User: The target is a DUF2384 domain-containing protein from Alphaproteobacteria.

Target sequence: MSAAKSVAAAVSGSIDTAQTRDALEIFSEIAEHWGLSTDQQINLLGSPARSTFFKWKKEGGTLPADTQERLSHIYSIYKALEILLPDTSVADGWMKRSNRAFAGESALERALTGLSGVYEVRRYLDAQRG

Starting nanobody, numbered sequentially: QVQLQESGGGLVQAGGSLRLSCAASGSTFNIFAMGWYRQAPGKEREFVAGILLEIVTKYADSVKGRFTISRDNDTVYLQMNSLKPEDTAVYYCAASKGFGFRPESEPSYWGQGTQVTVSS

Reply: All structures and binding effects here are computed predictions, not measurements.

User: What does L52->I + L53->F do in the binder's CDR2?

Reply: Both leucines touch the target's I26, and L53 also meets Y75 and Y78. The variant ranks far worse, with no reliable pose. Added branching or bulk may fit poorly, but the two effects can't be separated.

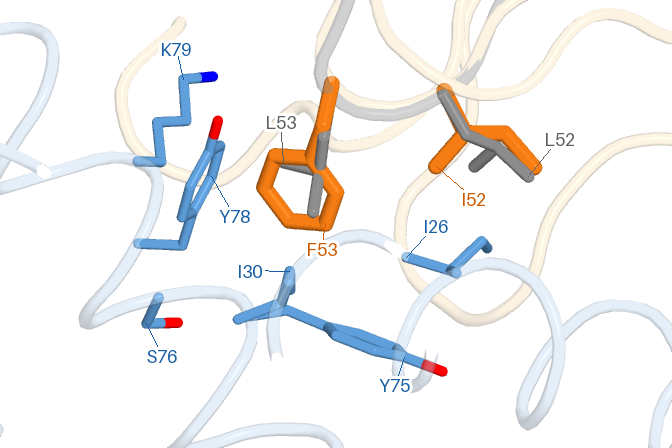
L52->I + L53->F near target I26, Y75 and Y78, with old side chains gray, new ones orange and target residues blue. Here and below, any dashes link polar atoms that lie close in one sampled model; the text goes by what most predictions agree on, which may be fewer bonds.

User: And L52->N + L53->F + F99->H?

Reply: Besides those leucines, this replaces CDR3's F99, which lies against target I15, A23, Q68, L71 and Y75. Predicted affinity is far lower, and the placement is uncertain. Polar groups at 52 and 99 probably suit these greasy surfaces badly, though L53->F is again present.

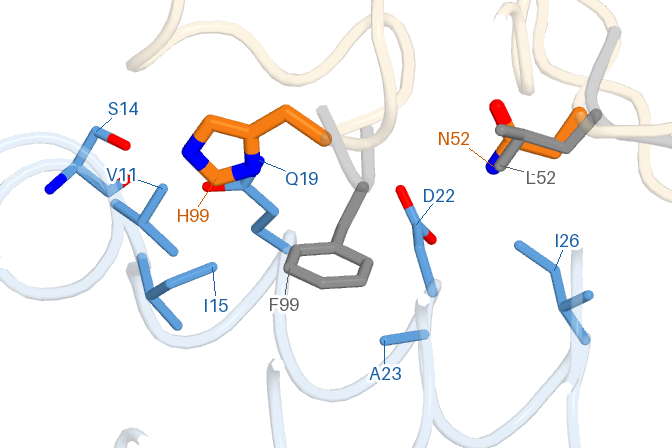
L52->N and F99->H, overlaid on the baseline pose, near target I15, A23 and I26.

User: What about F32->G + G100->V?

Reply: F32 in CDR1 rests on target Y75 and S76, while G100 in CDR3 grazes Q19 and D22. This comes out far behind in the prediction, without a dependable pose. Losing the ring may cost packing, and valine may constrain the loop.

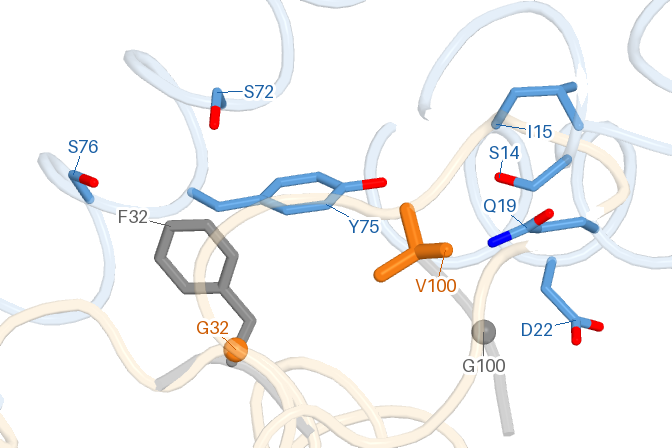
F32->G + G100->V, overlaid on the baseline pose, near target Q19, D22, Y75 and S76.

User: How does L52->I + E54->R fare?

Reply: L52 touches target I26, and CDR2's E54 sits near the like-charged target E82. The variant ranks better and becomes the baseline. I52 still meets I26, while R54 lies against E82 with a backbone hydrogen bond. Binder L53 trades target I26 and Y75 for K79. Relieving charge repulsion is a plausible reason, though neither change is isolated.

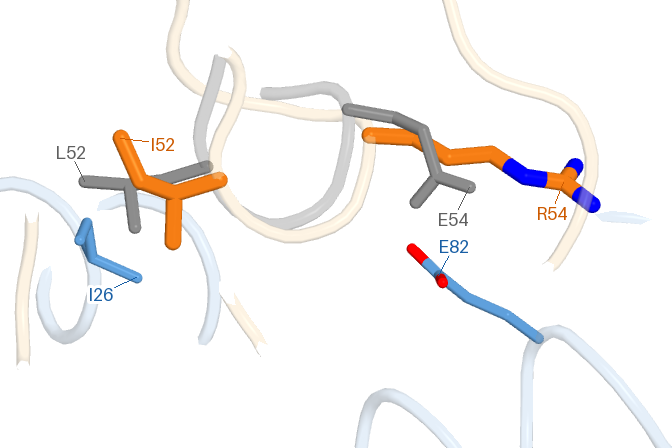
L52->I + E54->R beside target I26 and E82.

User: What happens with L53->G + F101->V + R102->T?

Reply: L53 now contacts target I30, Y78 and K79. In CDR3, F101 has no lasting contact, and R102 touches target Q19 and forms a salt bridge with D22. Predicted affinity falls sharply, and no trustworthy pose emerges. Losing both the leucine's packing and the bridge may explain it.

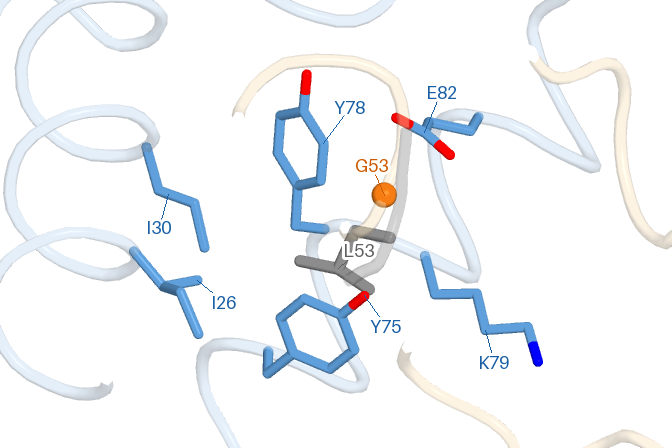
L53->G near target I30, Y78 and K79.

User: And F29->E + F32->R, in CDR1?

Reply: F29 leans on target R129, and F32 on Y75, S76 and K79. The pair ranks worse. E29 only brushes target K79, while R32 touches Y75 and hydrogen-bonds to S72. That bond may not repay the lost aromatic packing.

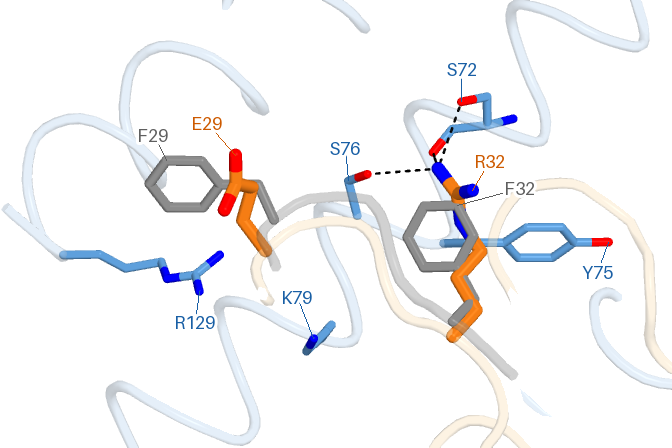
F29->E + F32->R among target S72, Y75, K79 and R129.

User: What of F32->Y + F101->Y?

Reply: F32 covers that same patch, and F101 makes no consistent contact. Predicted affinity is about the same, so the baseline stays. Y32 keeps target Y75 and K79 and hydrogen-bonds to S76, Y101 stays free, and binder K58 loses its salt bridge to target D22. Either ring seems acceptable at 32.

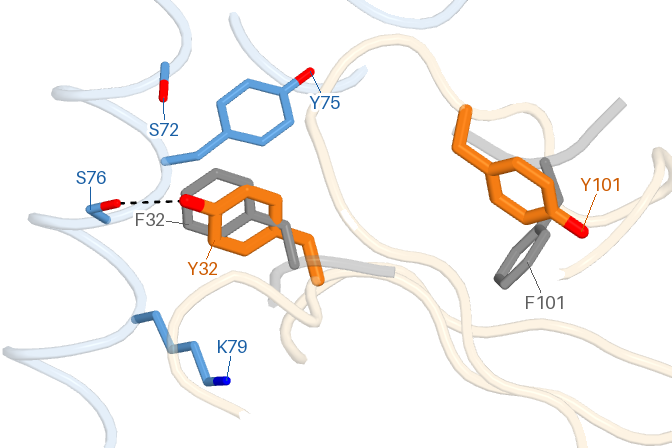
F32->Y + F101->Y with target Y75, S76 and K79.

User: How about F29->Q + F99->L?

Reply: F29 touches target R129, and F99 occupies the patch around L71 and Y75. The variant ranks about level and is not kept. Q29 makes only glancing contacts, while L99 meets target Q68, L71, S72 and Y75. Binder N30 gains a hydrogen bond to target R122, and R102 loses its bridge to D22. Neither ring appears essential.

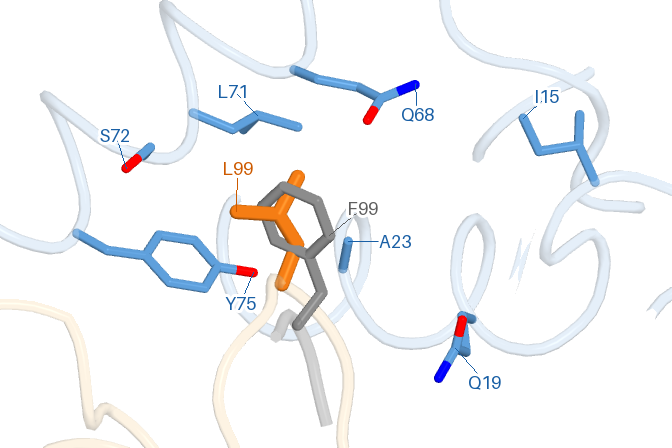
F99->L among target Q68, L71, S72 and Y75.

User: What does L53->G + R54->S give?

Reply: L53 sits against target I30, Y78 and K79, and R54 against E82. The prediction puts this far behind, with no settled pose. Shortening both side chains probably strips CDR2 of much of its hold.

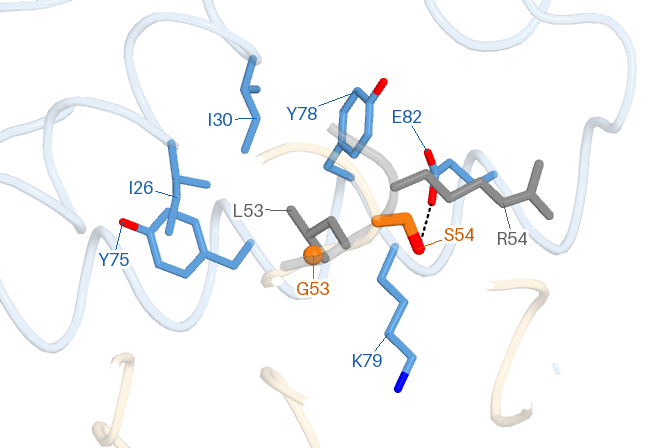
L53->G + R54->S near target I30, Y78, K79 and E82.

User: And I52->M + F99->W?

Reply: I52 touches target I26, and F99 spans I15, A23, Q68, L71 and Y75. Predicted affinity is essentially unchanged, and the baseline stands. M52 adds target Y75, while W99 keeps all but Q68. Both sites seem to accept hydrophobic side chains of different shapes.

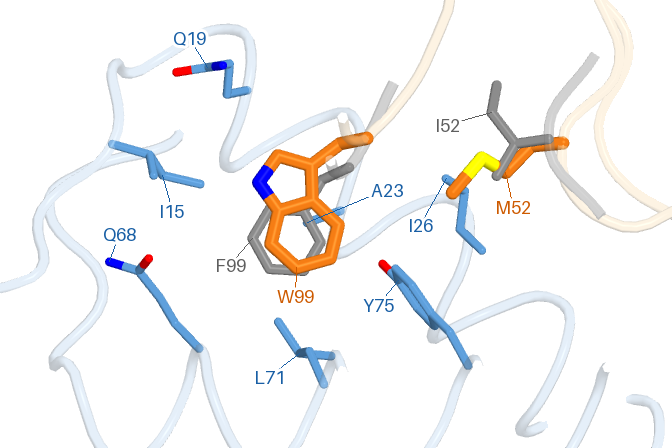
I52->M + F99->W near target I15, A23, I26, L71 and Y75.

User: What about F32->I + L53->E + K58->R?

Reply: F32 and L53 cover target Y75, Y78 and K79 between them, and CDR2's K58 pairs with D22. The variant ranks worse. The binder shifts, bringing I32 and E53 toward target S6 and V7. R58 bridges target D22 and E25, but backbone hydrogen bonds to K79 and E82 disappear. Disturbed packing at 32 and 53 may unseat it.

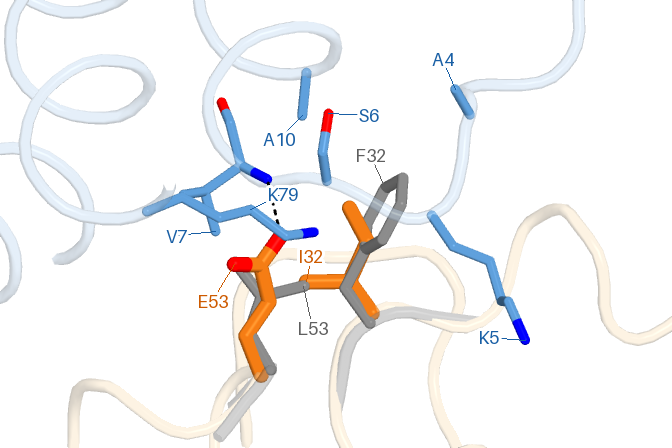
F32->I + L53->E near target S6, V7 and A10, with the old binder overlaid on the new pose.

User: How does I55->L + K97->T + E106->N do?

Reply: I55 in CDR2 touches target E29 and Y78, while the two CDR3 residues have no regular contact. It comes out ahead in the prediction and is the new baseline. L55 additionally reaches target I30 and H33, and T97 and N106 remain uninvolved. Broader packing may help, though the CDR3 changes could act indirectly.

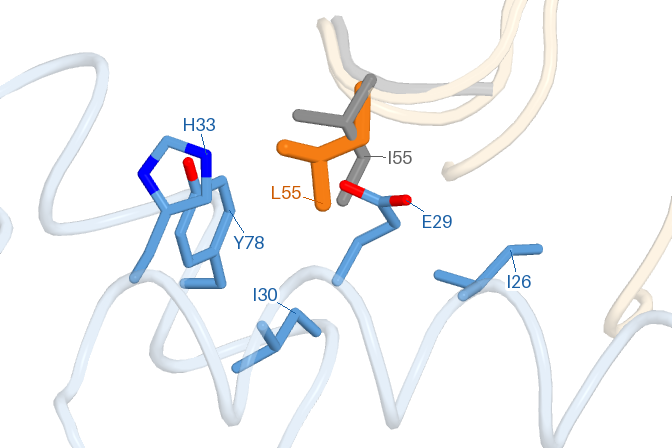
I55->L beside target E29, I30, H33 and Y78.

User: And L55->R + K58->G + S96->R?

Reply: L55 has those four contacts, K58 skims target E25, and CDR3's S96 has no stable partner. Predicted affinity is much lower. The pose moves, R55 keeps only target E29, and neither G58 nor R96 engages. Arginine probably replaces leucine's nonpolar packing poorly, even beside a glutamate.

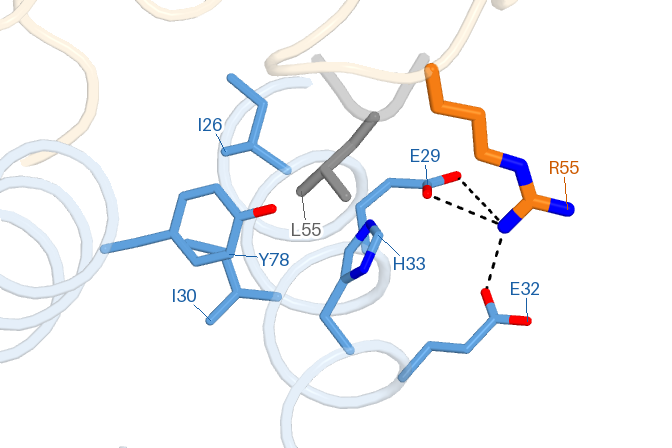
L55->R near target E29, I30, H33 and Y78.

User: What happens with T28->A + L55->M?

Reply: The backbone of CDR1's T28 hydrogen-bonds to target K79, and L55 meets E29, I30, H33 and Y78. This ranks worse. A28 retains the bond, but M55 loses target I30 and H33, and binder R54 loses its bond to E82. Leucine's shape may matter beyond its hydrophobicity.

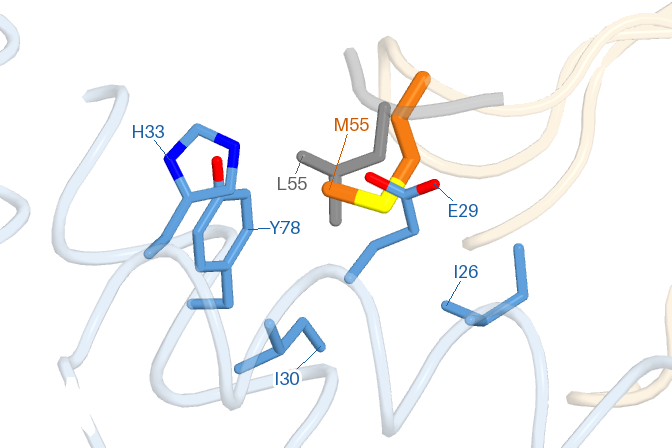
L55->M with target E29, I30, H33 and Y78.

User: What of F29->W + I52->N?

Reply: F29 rests on target D126 and R129, and I52 on I26. The variant falls far behind in the prediction and has no credible pose. Asparagine again puts a polar group where a hydrophobic contact was, a likely cost, though tryptophan's bulk could contribute.

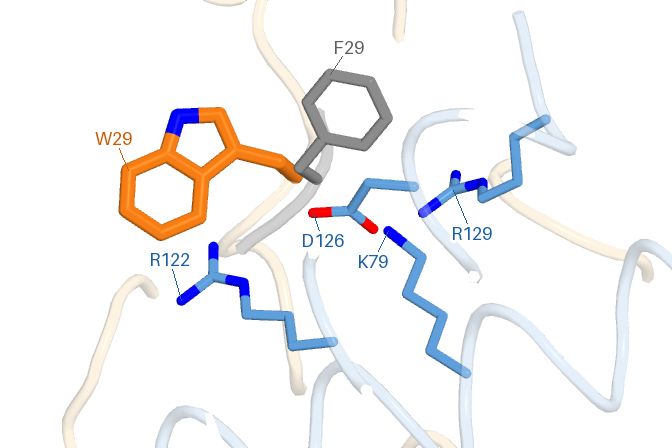
F29->W, overlaid on the baseline pose, near target R122, D126 and R129.

User: How about F29->S + F99->I?

Reply: F29 contacts target D126 and R129, and F99 currently meets A23, Q68, L71, S72 and Y75. Predicted affinity is higher, making this the baseline. S29 only grazes target S76, K79 and R122, while I99 keeps the ring's partners and adds I15. Isoleucine may fit more snugly, or a small residue at 29 may ease the approach.

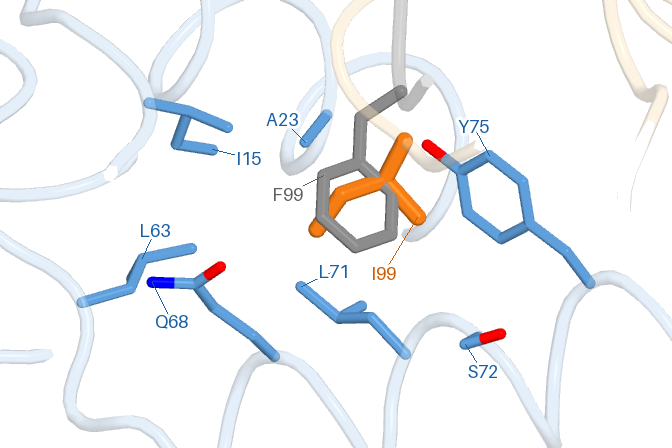
F99->I among target I15, A23, Q68, L71, S72 and Y75.

User: And R102->S + P107->I, in CDR3?

Reply: R102 lies against target D22, and P107 has no persistent contact. The variant ranks better and is carried forward. S102 just brushes target Q19, and I107 stays free. Binder F101 gains a backbone hydrogen bond to target D22, F32 gains S72 and V56 gains E25, while R54's bond to E82 and L55's contact with H33 go. The loop may settle more favorably.

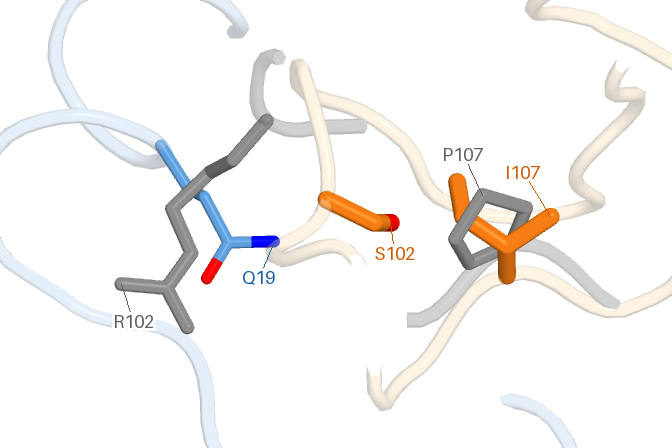
R102->S + P107->I with target Q19, the old binder overlaid on the new pose.

User: What does I52->K + V56->H do?

Reply: I52 touches target I26 and Y75, and CDR2's V56 touches E25 and I26. Predicted affinity is far lower. Both new residues still meet target I26, K52 forms a salt bridge with D22, and binder R54 forms one with E82. However, binder L53 and F101 lose packing on target Y75 and D22. The bridges apparently cannot offset polar groups around I26.

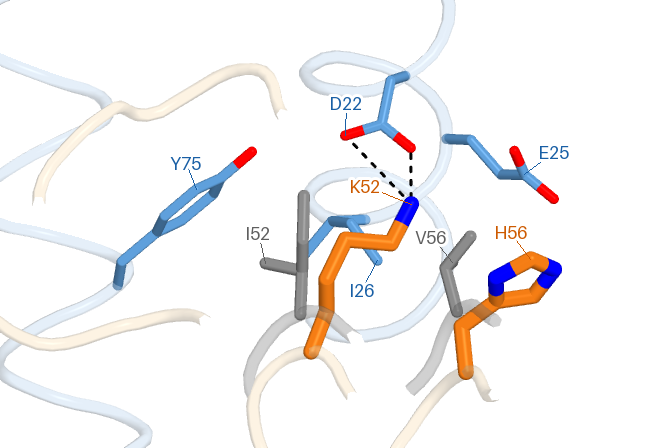
I52->K + V56->H near target D22, E25, I26 and Y75.

User: Which design is best overall?

Reply: The baseline that gained R102->S + P107->I ranks far better than the start, with a confidently predicted interface. It also carries F29->S + L52->I + E54->R + I55->L + K97->T + E106->N + F99->I.

Its sequence: QVQLQESGGGLVQAGGSLRLSCAASGSTSNIFAMGWYRQAPGKEREFVAGIILRLVTKYADSVKGRFTISRDNDTVYLQMNSLKPEDTAVYYCAASTGIGFSPESNISYWGQGTQVTVSS

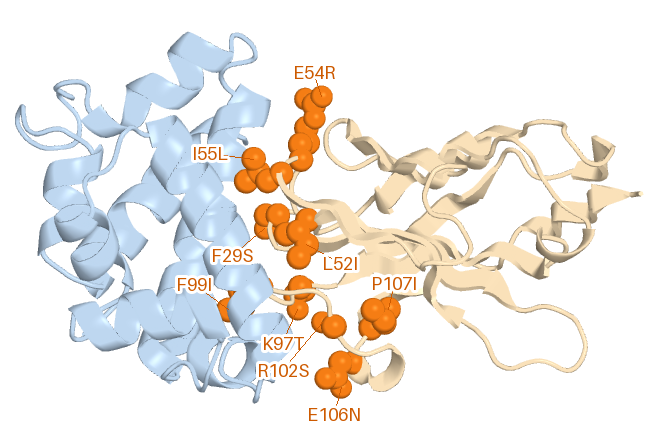
The final complex, with the target pale blue, the binder pale orange and side chains that differ from the start as orange spheres.

User: What does this target want from a binder?

Reply: The predictions favor hydrophobic packing on its helices, though changes always come in groups, so individual preferences are inferred. Binder 52 and 56 suit nonpolar side chains against target I26. Leucine is favored at 53, against target Y75 and K79, and at 55, against E29, I30 and Y78. Position 32 suits an aromatic ring over target Y75 and S76. Position 99 accepts several hydrophobic residues near target A23, L71 and Y75, with isoleucine in the best design.

Around this core, the predictions favor arginine over glutamate at binder 54, facing target E82, and allow serine at 29 and 102. The best design also keeps target K79 held by the backbones of binder T28 and I31 and a salt bridge from framework D74. They disfavor glycine at 32 or 53, phenylalanine at 53, polar residues at 52, and trading core packing for charged contacts.